The target is a type II toxin-antitoxin system RelE/ParE family toxin from Pseudomonadota.

Target sequence: MWTQGGRRGCRPTKSCAAFANASPPPRRPVRISVSSEAQADFDAALDWYLGELAFDAADRFADAFERALTQLQSFPEMGSIGRYRTRVFILPTFPYSLIYRVSPDSVRIIALAHHARRPGYWAGRR

Starting minibinder sequence: MLGKMSASEALELLKEIAEAVKETSDPEEKRFYQDLFAEAAAARSKKLFEYWEKEDGIEFDKQ

Co-folded model of the target and the binder:
């Protein structure tokens, strides 16, 4: 059962000054999981580029998706705060945003939302 | 067949199928290549997810 209140630290983390001279262990990236619905969103987006025969753009889009995920592994709070307890991370140069939720040790990608779609269509996703 | 291809191999196949679609005048043959294109595109996405799971440690939900 999750009973942890969790809010003990200051911003930045607790005892930040105490870390100035120590070599802390390497931080692990948070775990990222991508929902089936977000995978379907990615497939639909990629299919659009491929259907236009825009192979270079399709390749860059896939790279941008991967890079965005790896950035969120290292910096989970990088995205803007969104509705329905989500964060929003824009894929650079593409009209898509990762919609995700942050837990203490993980990130859950629930959508890859085209900017022209109705905001919040993903609100029921987990 | 398609399930064993790398993502790069699948992209090159997609380019070849696109050329076949342009060169084919028979409507049923064109439909065949368009269907094959869709299948190869789906296979490529699966290979990308598999590669990112291995290289980046990203978890992709299963059905």

Every structure here, and every gain, loss or tie, is computed rather than measured.

Trial 1. Binder F37, in the second helix, rests against the target's L50, L53 and F55. What happens when F37→Y adds a hydroxyl to its ring?

Result: The substitution is predicted to impair binding, so the starting design remains the baseline. Y37 still touches target L50 and hydrogen bonds to its backbone, but loses L53 and F55. The new bond probably does not repay the lost hydrophobic contact.

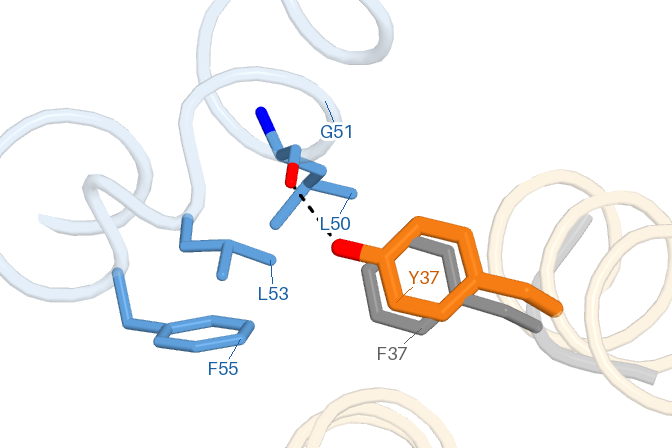
Binder F37→Y beside target L50, L53 and F55, with the old side chain in gray, the new one in orange and target residues in blue. Throughout, dashed lines are the polar contacts of just the one model drawn; the text counts only contacts that most of the models share.

Trial 2. In the binder's C-terminal loop, F60 lies against target V34 and Q39. How does the polar replacement F60→Q fare?

Result: It matches the baseline in silico and is not kept. Q60 hydrogen bonds to target Q39, binder F49 gains contact with target V34 and F65, and binder E59 forms a salt bridge with target R31. However, binder D61 loses its backbone hydrogen bonds to target V34 and Q39, so gains and losses may cancel.

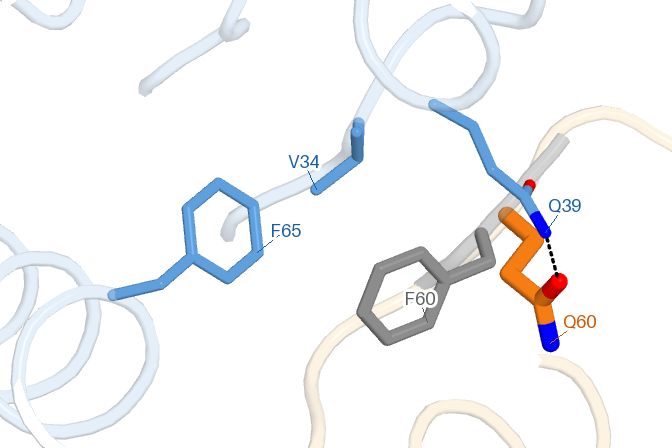
Binder F60→Q with target V34, Q39 and F65.

Trial 3. The neighboring binder residue, E59, pairs its backbone with target strand residues I32 and V34 and touches S33. Does E59→H make a difference?

Result: Predicted binding is about the same, and E59 stays. Histidine preserves those contacts, while binder K62 adds a backbone hydrogen bond to target S36. The pairing runs through the main chain, which likely makes the side chain secondary.

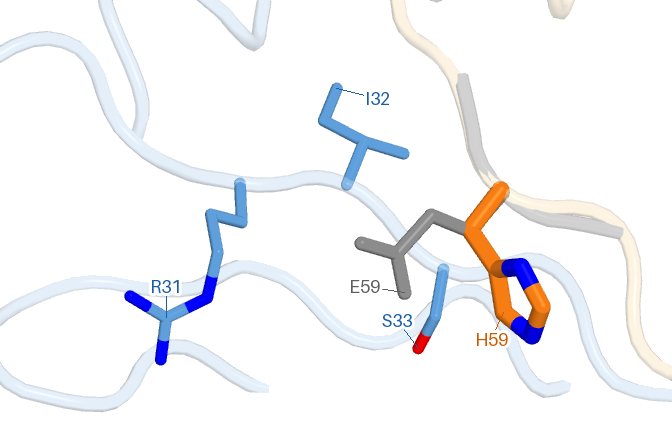
Binder E59→H alongside target R31, I32 and S33.

Trial 4. K15, in the binder's first helix, leans on target F55. What does K15→I do by placing a hydrophobic side chain beside that ring?

Result: The variant is expected to be a weaker binder and is dropped. I15 also touches target F55, so the contacts do not explain the decline. One possibility is that isoleucine, which branches close to the backbone, suits this helix less well than lysine.

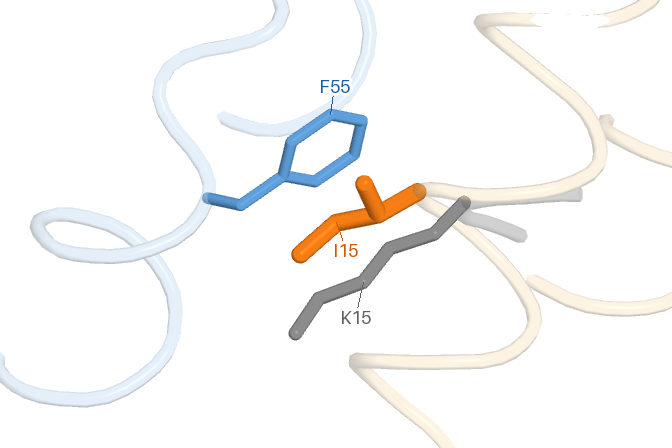
Binder K15→I next to target F55.

Trial 5. Binder D56, in the second helix, touches target T70 and the similarly charged E66, and makes a backbone hydrogen bond to target Q73. What comes of removing its charge with D56→Y?

Result: The two designs perform alike in silico, so the baseline stands. Y56 retains the contacts and hydrogen bonds to target E66, but binder W52 loses its own bond to E66 and its contact with target A62. Any relief from repulsion may be offset by that disturbance.

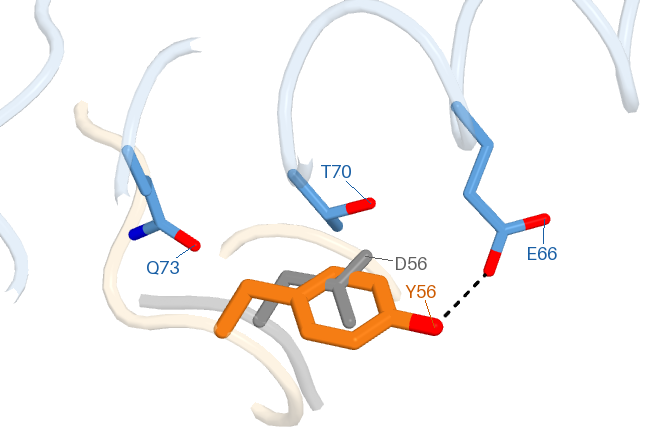
Binder D56→Y with target E66, T70 and Q73.

Trial 6. I58, in the binder's terminal loop, nestles against the hydrophobic target residues I32 and L69. How does the larger side chain of I58→Y compare?

Result: It underperforms in silico and is discarded. Y58 keeps those partners and hydrogen bonds to target T70, but binder D56 loses its contacts with target E66, T70 and Q73. The ring seems to make room for itself at the expense of the adjoining helix.

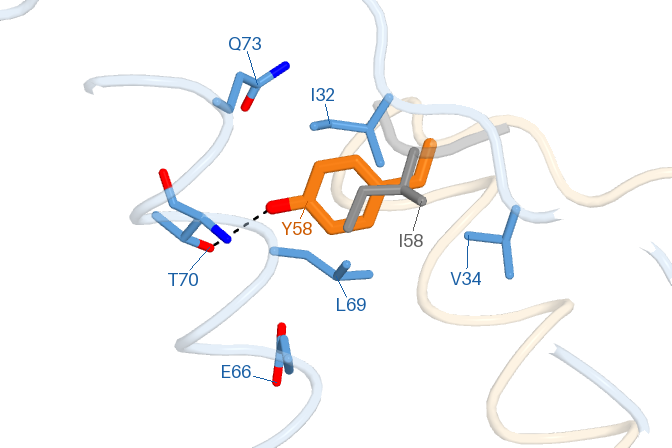
Binder I58→Y among target I32, E66, L69, T70 and Q73.

Trial 7. Binder F49, in the second helix, contacts Q39 and F42 on a target helix. What follows when F49→K exchanges its ring for a flexible, positively charged chain?

Result: This is predicted to improve binding, and the variant becomes the baseline. K49 still lies against target F42 and adds a salt bridge to D43. Binder K62 and Q63 pick up target S36 and Q39, respectively, while binder L48 leaves target F42. Lysine probably suits this mixed surface because its carbon chain can cover a ring while its tip reaches an acid.

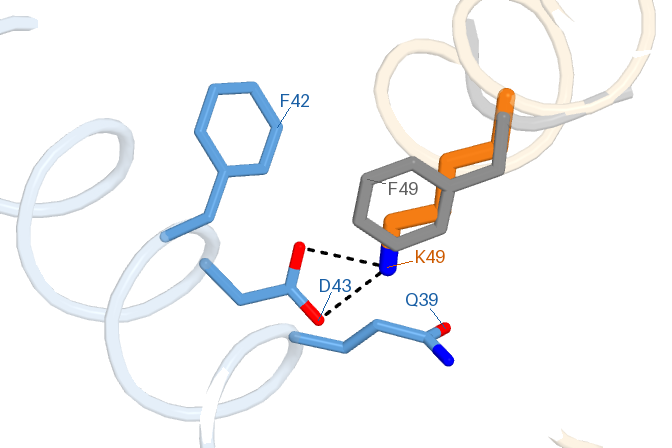
Binder F49→K facing target Q39, F42 and D43.

Trial 8. A10, in the binder's first helix, has no consistent contact with the target. Does A10→L matter?

Result: The variant outperforms the baseline in silico, so L10 is carried forward with K49. Leucine makes no lasting target contact either, leaving the gain unexplained by the interface. It might help the binder's own helices settle together.

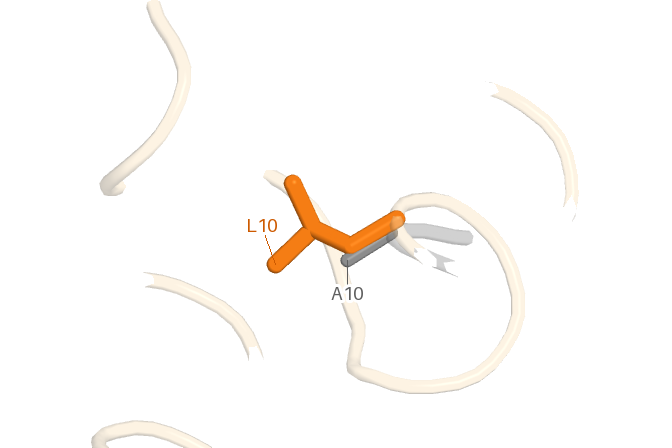
Binder A10→L, with no target residue near enough to be drawn.

Trial 9. Binder loop residue D61 makes backbone hydrogen bonds to target V34 and Q39, touches S35 and forms a salt bridge with R108. What is the effect of neutralizing it with D61→Q?

Result: Binding is expected to change little, and D61 remains. Q61 keeps the backbone bonds and the contact with target S35, and meets R108 through a hydrogen bond. Although nearby binder loop residues shed some contacts, the charge itself appears dispensable.

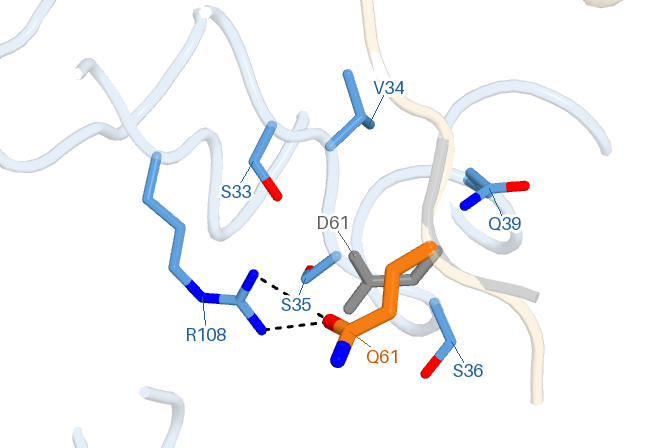
Binder D61→Q with target V34, S35, Q39 and R108.

Trial 10. Binder D56 still sits by the target's acidic E66, also contacting T70 and Q73. How does the nonpolar substitution D56→L play out?

Result: It ties with the baseline in silico and is not adopted. L56 holds on to target T70 and Q73 but leaves E66, while binder W52 loses target A62 and binder I58 loses target Q73. Since neither tyrosine nor leucine helps, the like charges may cost little.

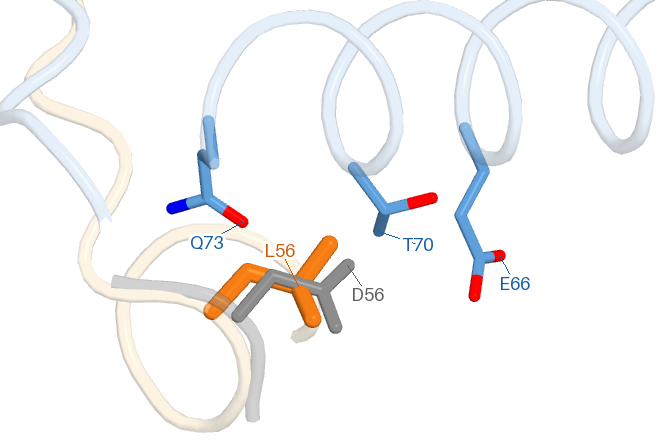
Binder D56→L near target E66, T70 and Q73.

Trial 11. L14, in the binder's first helix, meets target L50. What happens when L14→F puts an aromatic ring on this hydrophobic patch?

Result: The variant is expected to be a much weaker binder and is rejected. F14 reaches target F55 as well as L50, while binder L11 loses target D59. Those shifts hardly explain so large a drop, but the rigid ring may crowd a space that leucine already fills well.

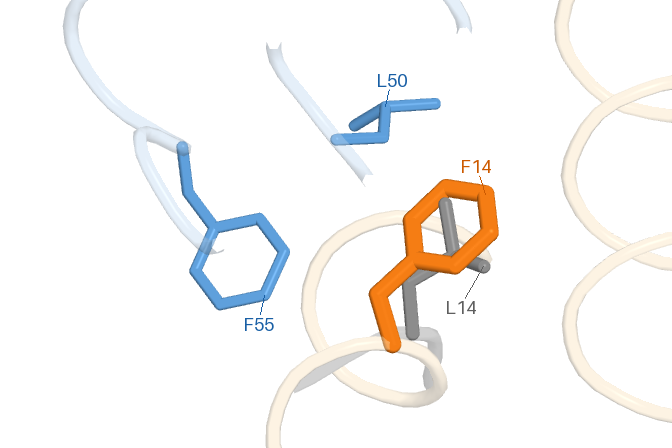
Binder L14→F beside target L50 and F55.

Trial 12. Binder E59 runs along the target strand, touching S33 and sharing backbone bonds with I32 and V34. Does the bulk of E59→W change things?

Result: No real change in binding is predicted, and the baseline is retained. W59 makes the same contacts, though binder I58 slips away from target Q73. As with histidine, the backbone seems to do the work.

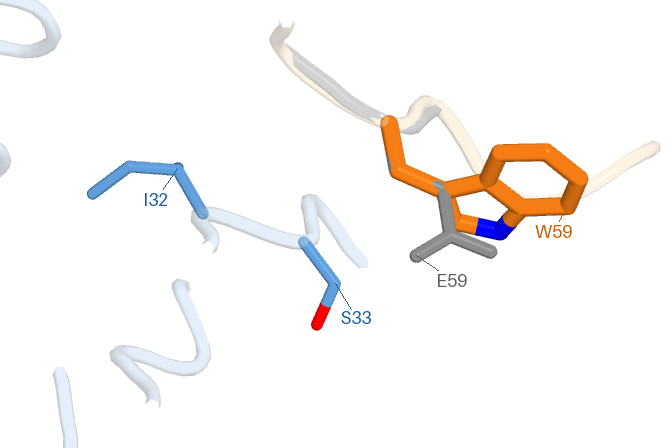
Binder E59→W with target I32 and S33.

Trial 13. R44, in the binder's second helix, forms a salt bridge with target D59. Where does R44→Y leave the design?

Result: It comes out level in silico, so R44 stays. Y44 gives up the bridge and settles against target L46 and L50, and binder F37 gains contact with target L53. Hydrophobic contact plausibly makes up for the missing charge pair.

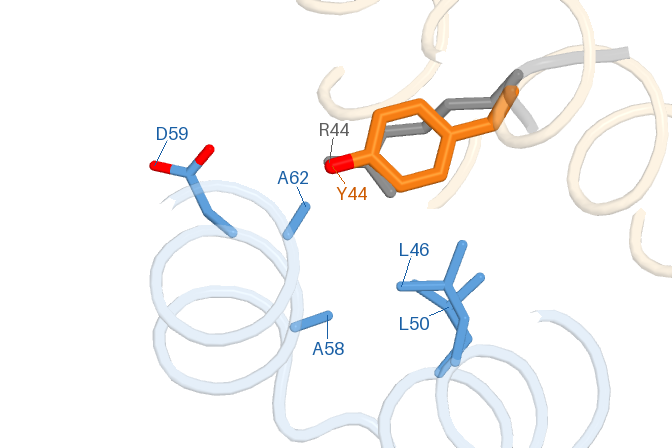
Binder R44→Y among target L46, L50 and D59.

Trial 14. What if R44→N replaces the same binder arginine, the partner of target D59, with a short, neutral amide?

Result: Expected binding is again similar, and the substitution is set aside. N44 only grazes target L46 and L50. Binder F37 gains target L53, while binder L11 loses target F55. With so little replacing it, the salt bridge looks less important than the tyrosine trial alone would suggest.

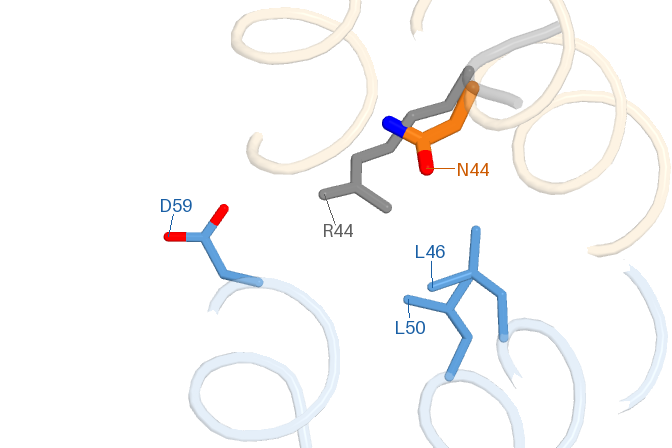
Binder R44→N with target L46, L50 and D59.

Trial 15. Methionine is long and flexible like arginine, but cannot form a salt bridge with target D59. How does the binder respond to R44→M?

Result: It neither outperforms nor underperforms in silico, and the baseline holds. M44 touches target L50 and binder F37 again gains target L53, but binder K49 loses target F42 and binder W52 loses its hydrogen bond to target E66. Position 44 appears to accept quite different chemistries.

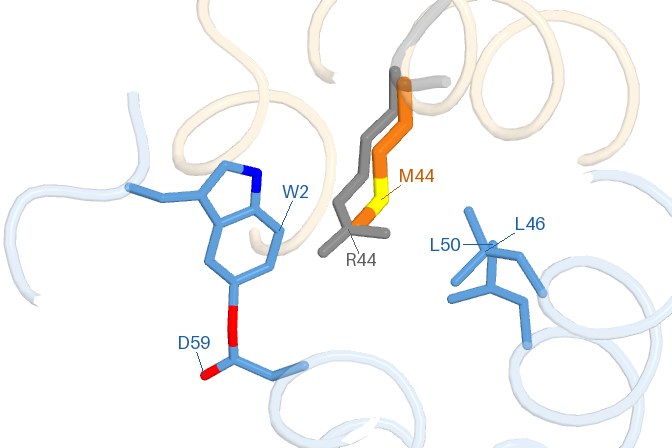
Binder R44→M near target W2, L46, L50 and D59.

Trial 16. Isoleucine is common in strands, and binder E59 pairs in strand fashion with target I32 and V34 while touching S33. What does E59→I bring?

Result: The predicted effect on binding is neutral, so glutamate is kept. The contacts are unchanged, adding to the evidence that this part of the target recognizes mainly the binder's backbone.

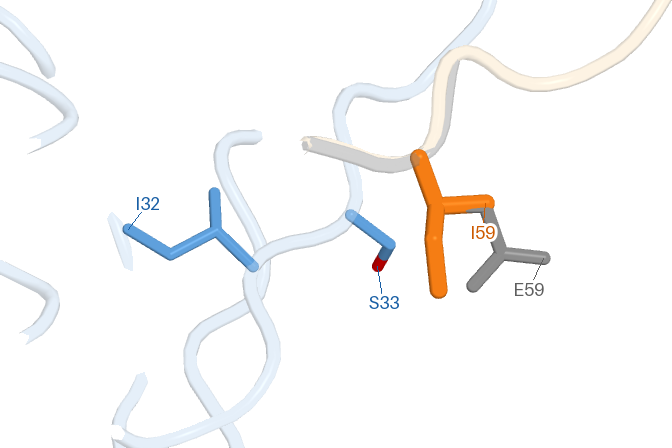
Binder E59→I alongside target I32 and S33.

Trial 17. S45, in the binder's second helix, hydrogen bonds to target D43. What happens when S45→A removes its hydroxyl?

Result: The variant is expected to bind about as well and is not taken forward. A45 merely brushes target D43 and L46. The lost bond may be worth little, perhaps because binder K49 also engages that aspartate.

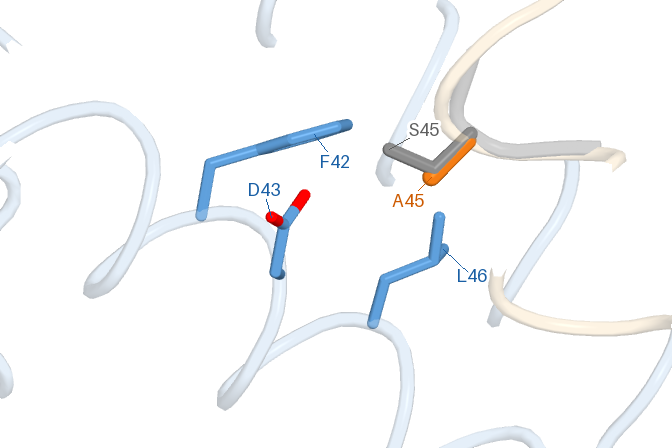
Binder S45→A with target F42, D43 and L46.

Trial 18. L11, in the binder's first helix, sits against target F55 and D59. How does the aromatic substitution L11→F fare?

Result: It keeps pace with the baseline in silico, and L11 stays. F11 has the same partners, while binder I58 loses target Q73. There is probably more room for a ring here than at binder position 14.

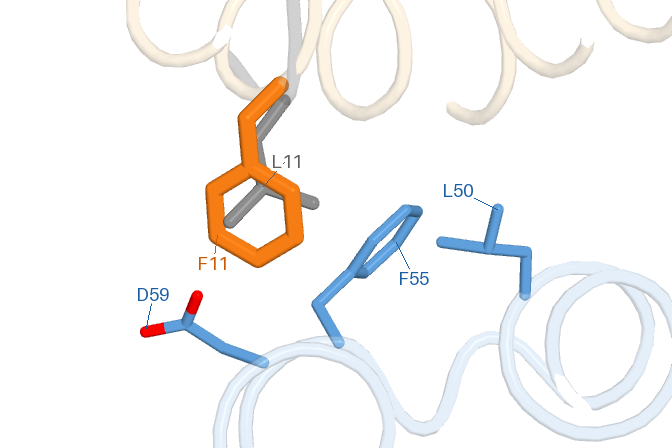
Binder L11→F beside target L50, F55 and D59.

The best design combines F49→K and A10→L, and it is expected to be a much stronger binder than the starting design.

Final sequence: MLGKMSASELLELLKEIAEAVKETSDPEEKRFYQDLFAEAAAARSKKLKEYWEKEDGIEFDKQ

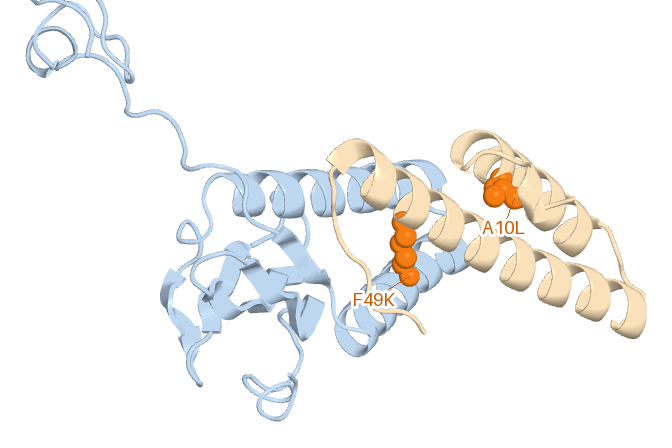
The final complex, with the target in pale blue, the binder in pale orange and the side chains that differ from the start as orange spheres.

So what does this target want from a binder? At its hydrophobic patch around L50 and F55, the predictions favor keeping the binder's leucine at 14, phenylalanine at 37 and lysine at 15, with either leucine or phenylalanine at 11. Where target F42 adjoins D43, they favor lysine at binder position 49, which offers both a nonpolar stem and a positive tip. They also prefer leucine to alanine at binder position 10, a reminder that residues without steady target contacts can matter.

Binder W52 spreads its large ring across target F42, A62, F65 and E66. It looks central, although no trial replaces it. In the binder's terminal loop, the models favor an aliphatic I58 against target I32 and L69, followed by backbone pairing from positions 59 and 61 to the target strand. Binder positions 44, 45, 56, 59, 60 and 61 tolerate the replacements tried without benefiting from them.

The predictions argue against a bulky ring at binder position 14 above all, and also against tyrosine at 37 or 58 and isoleucine at 15. Both of those tyrosines add hydrogen bonding yet are predicted to impair binding, so a new contact should always be weighed against what it displaces.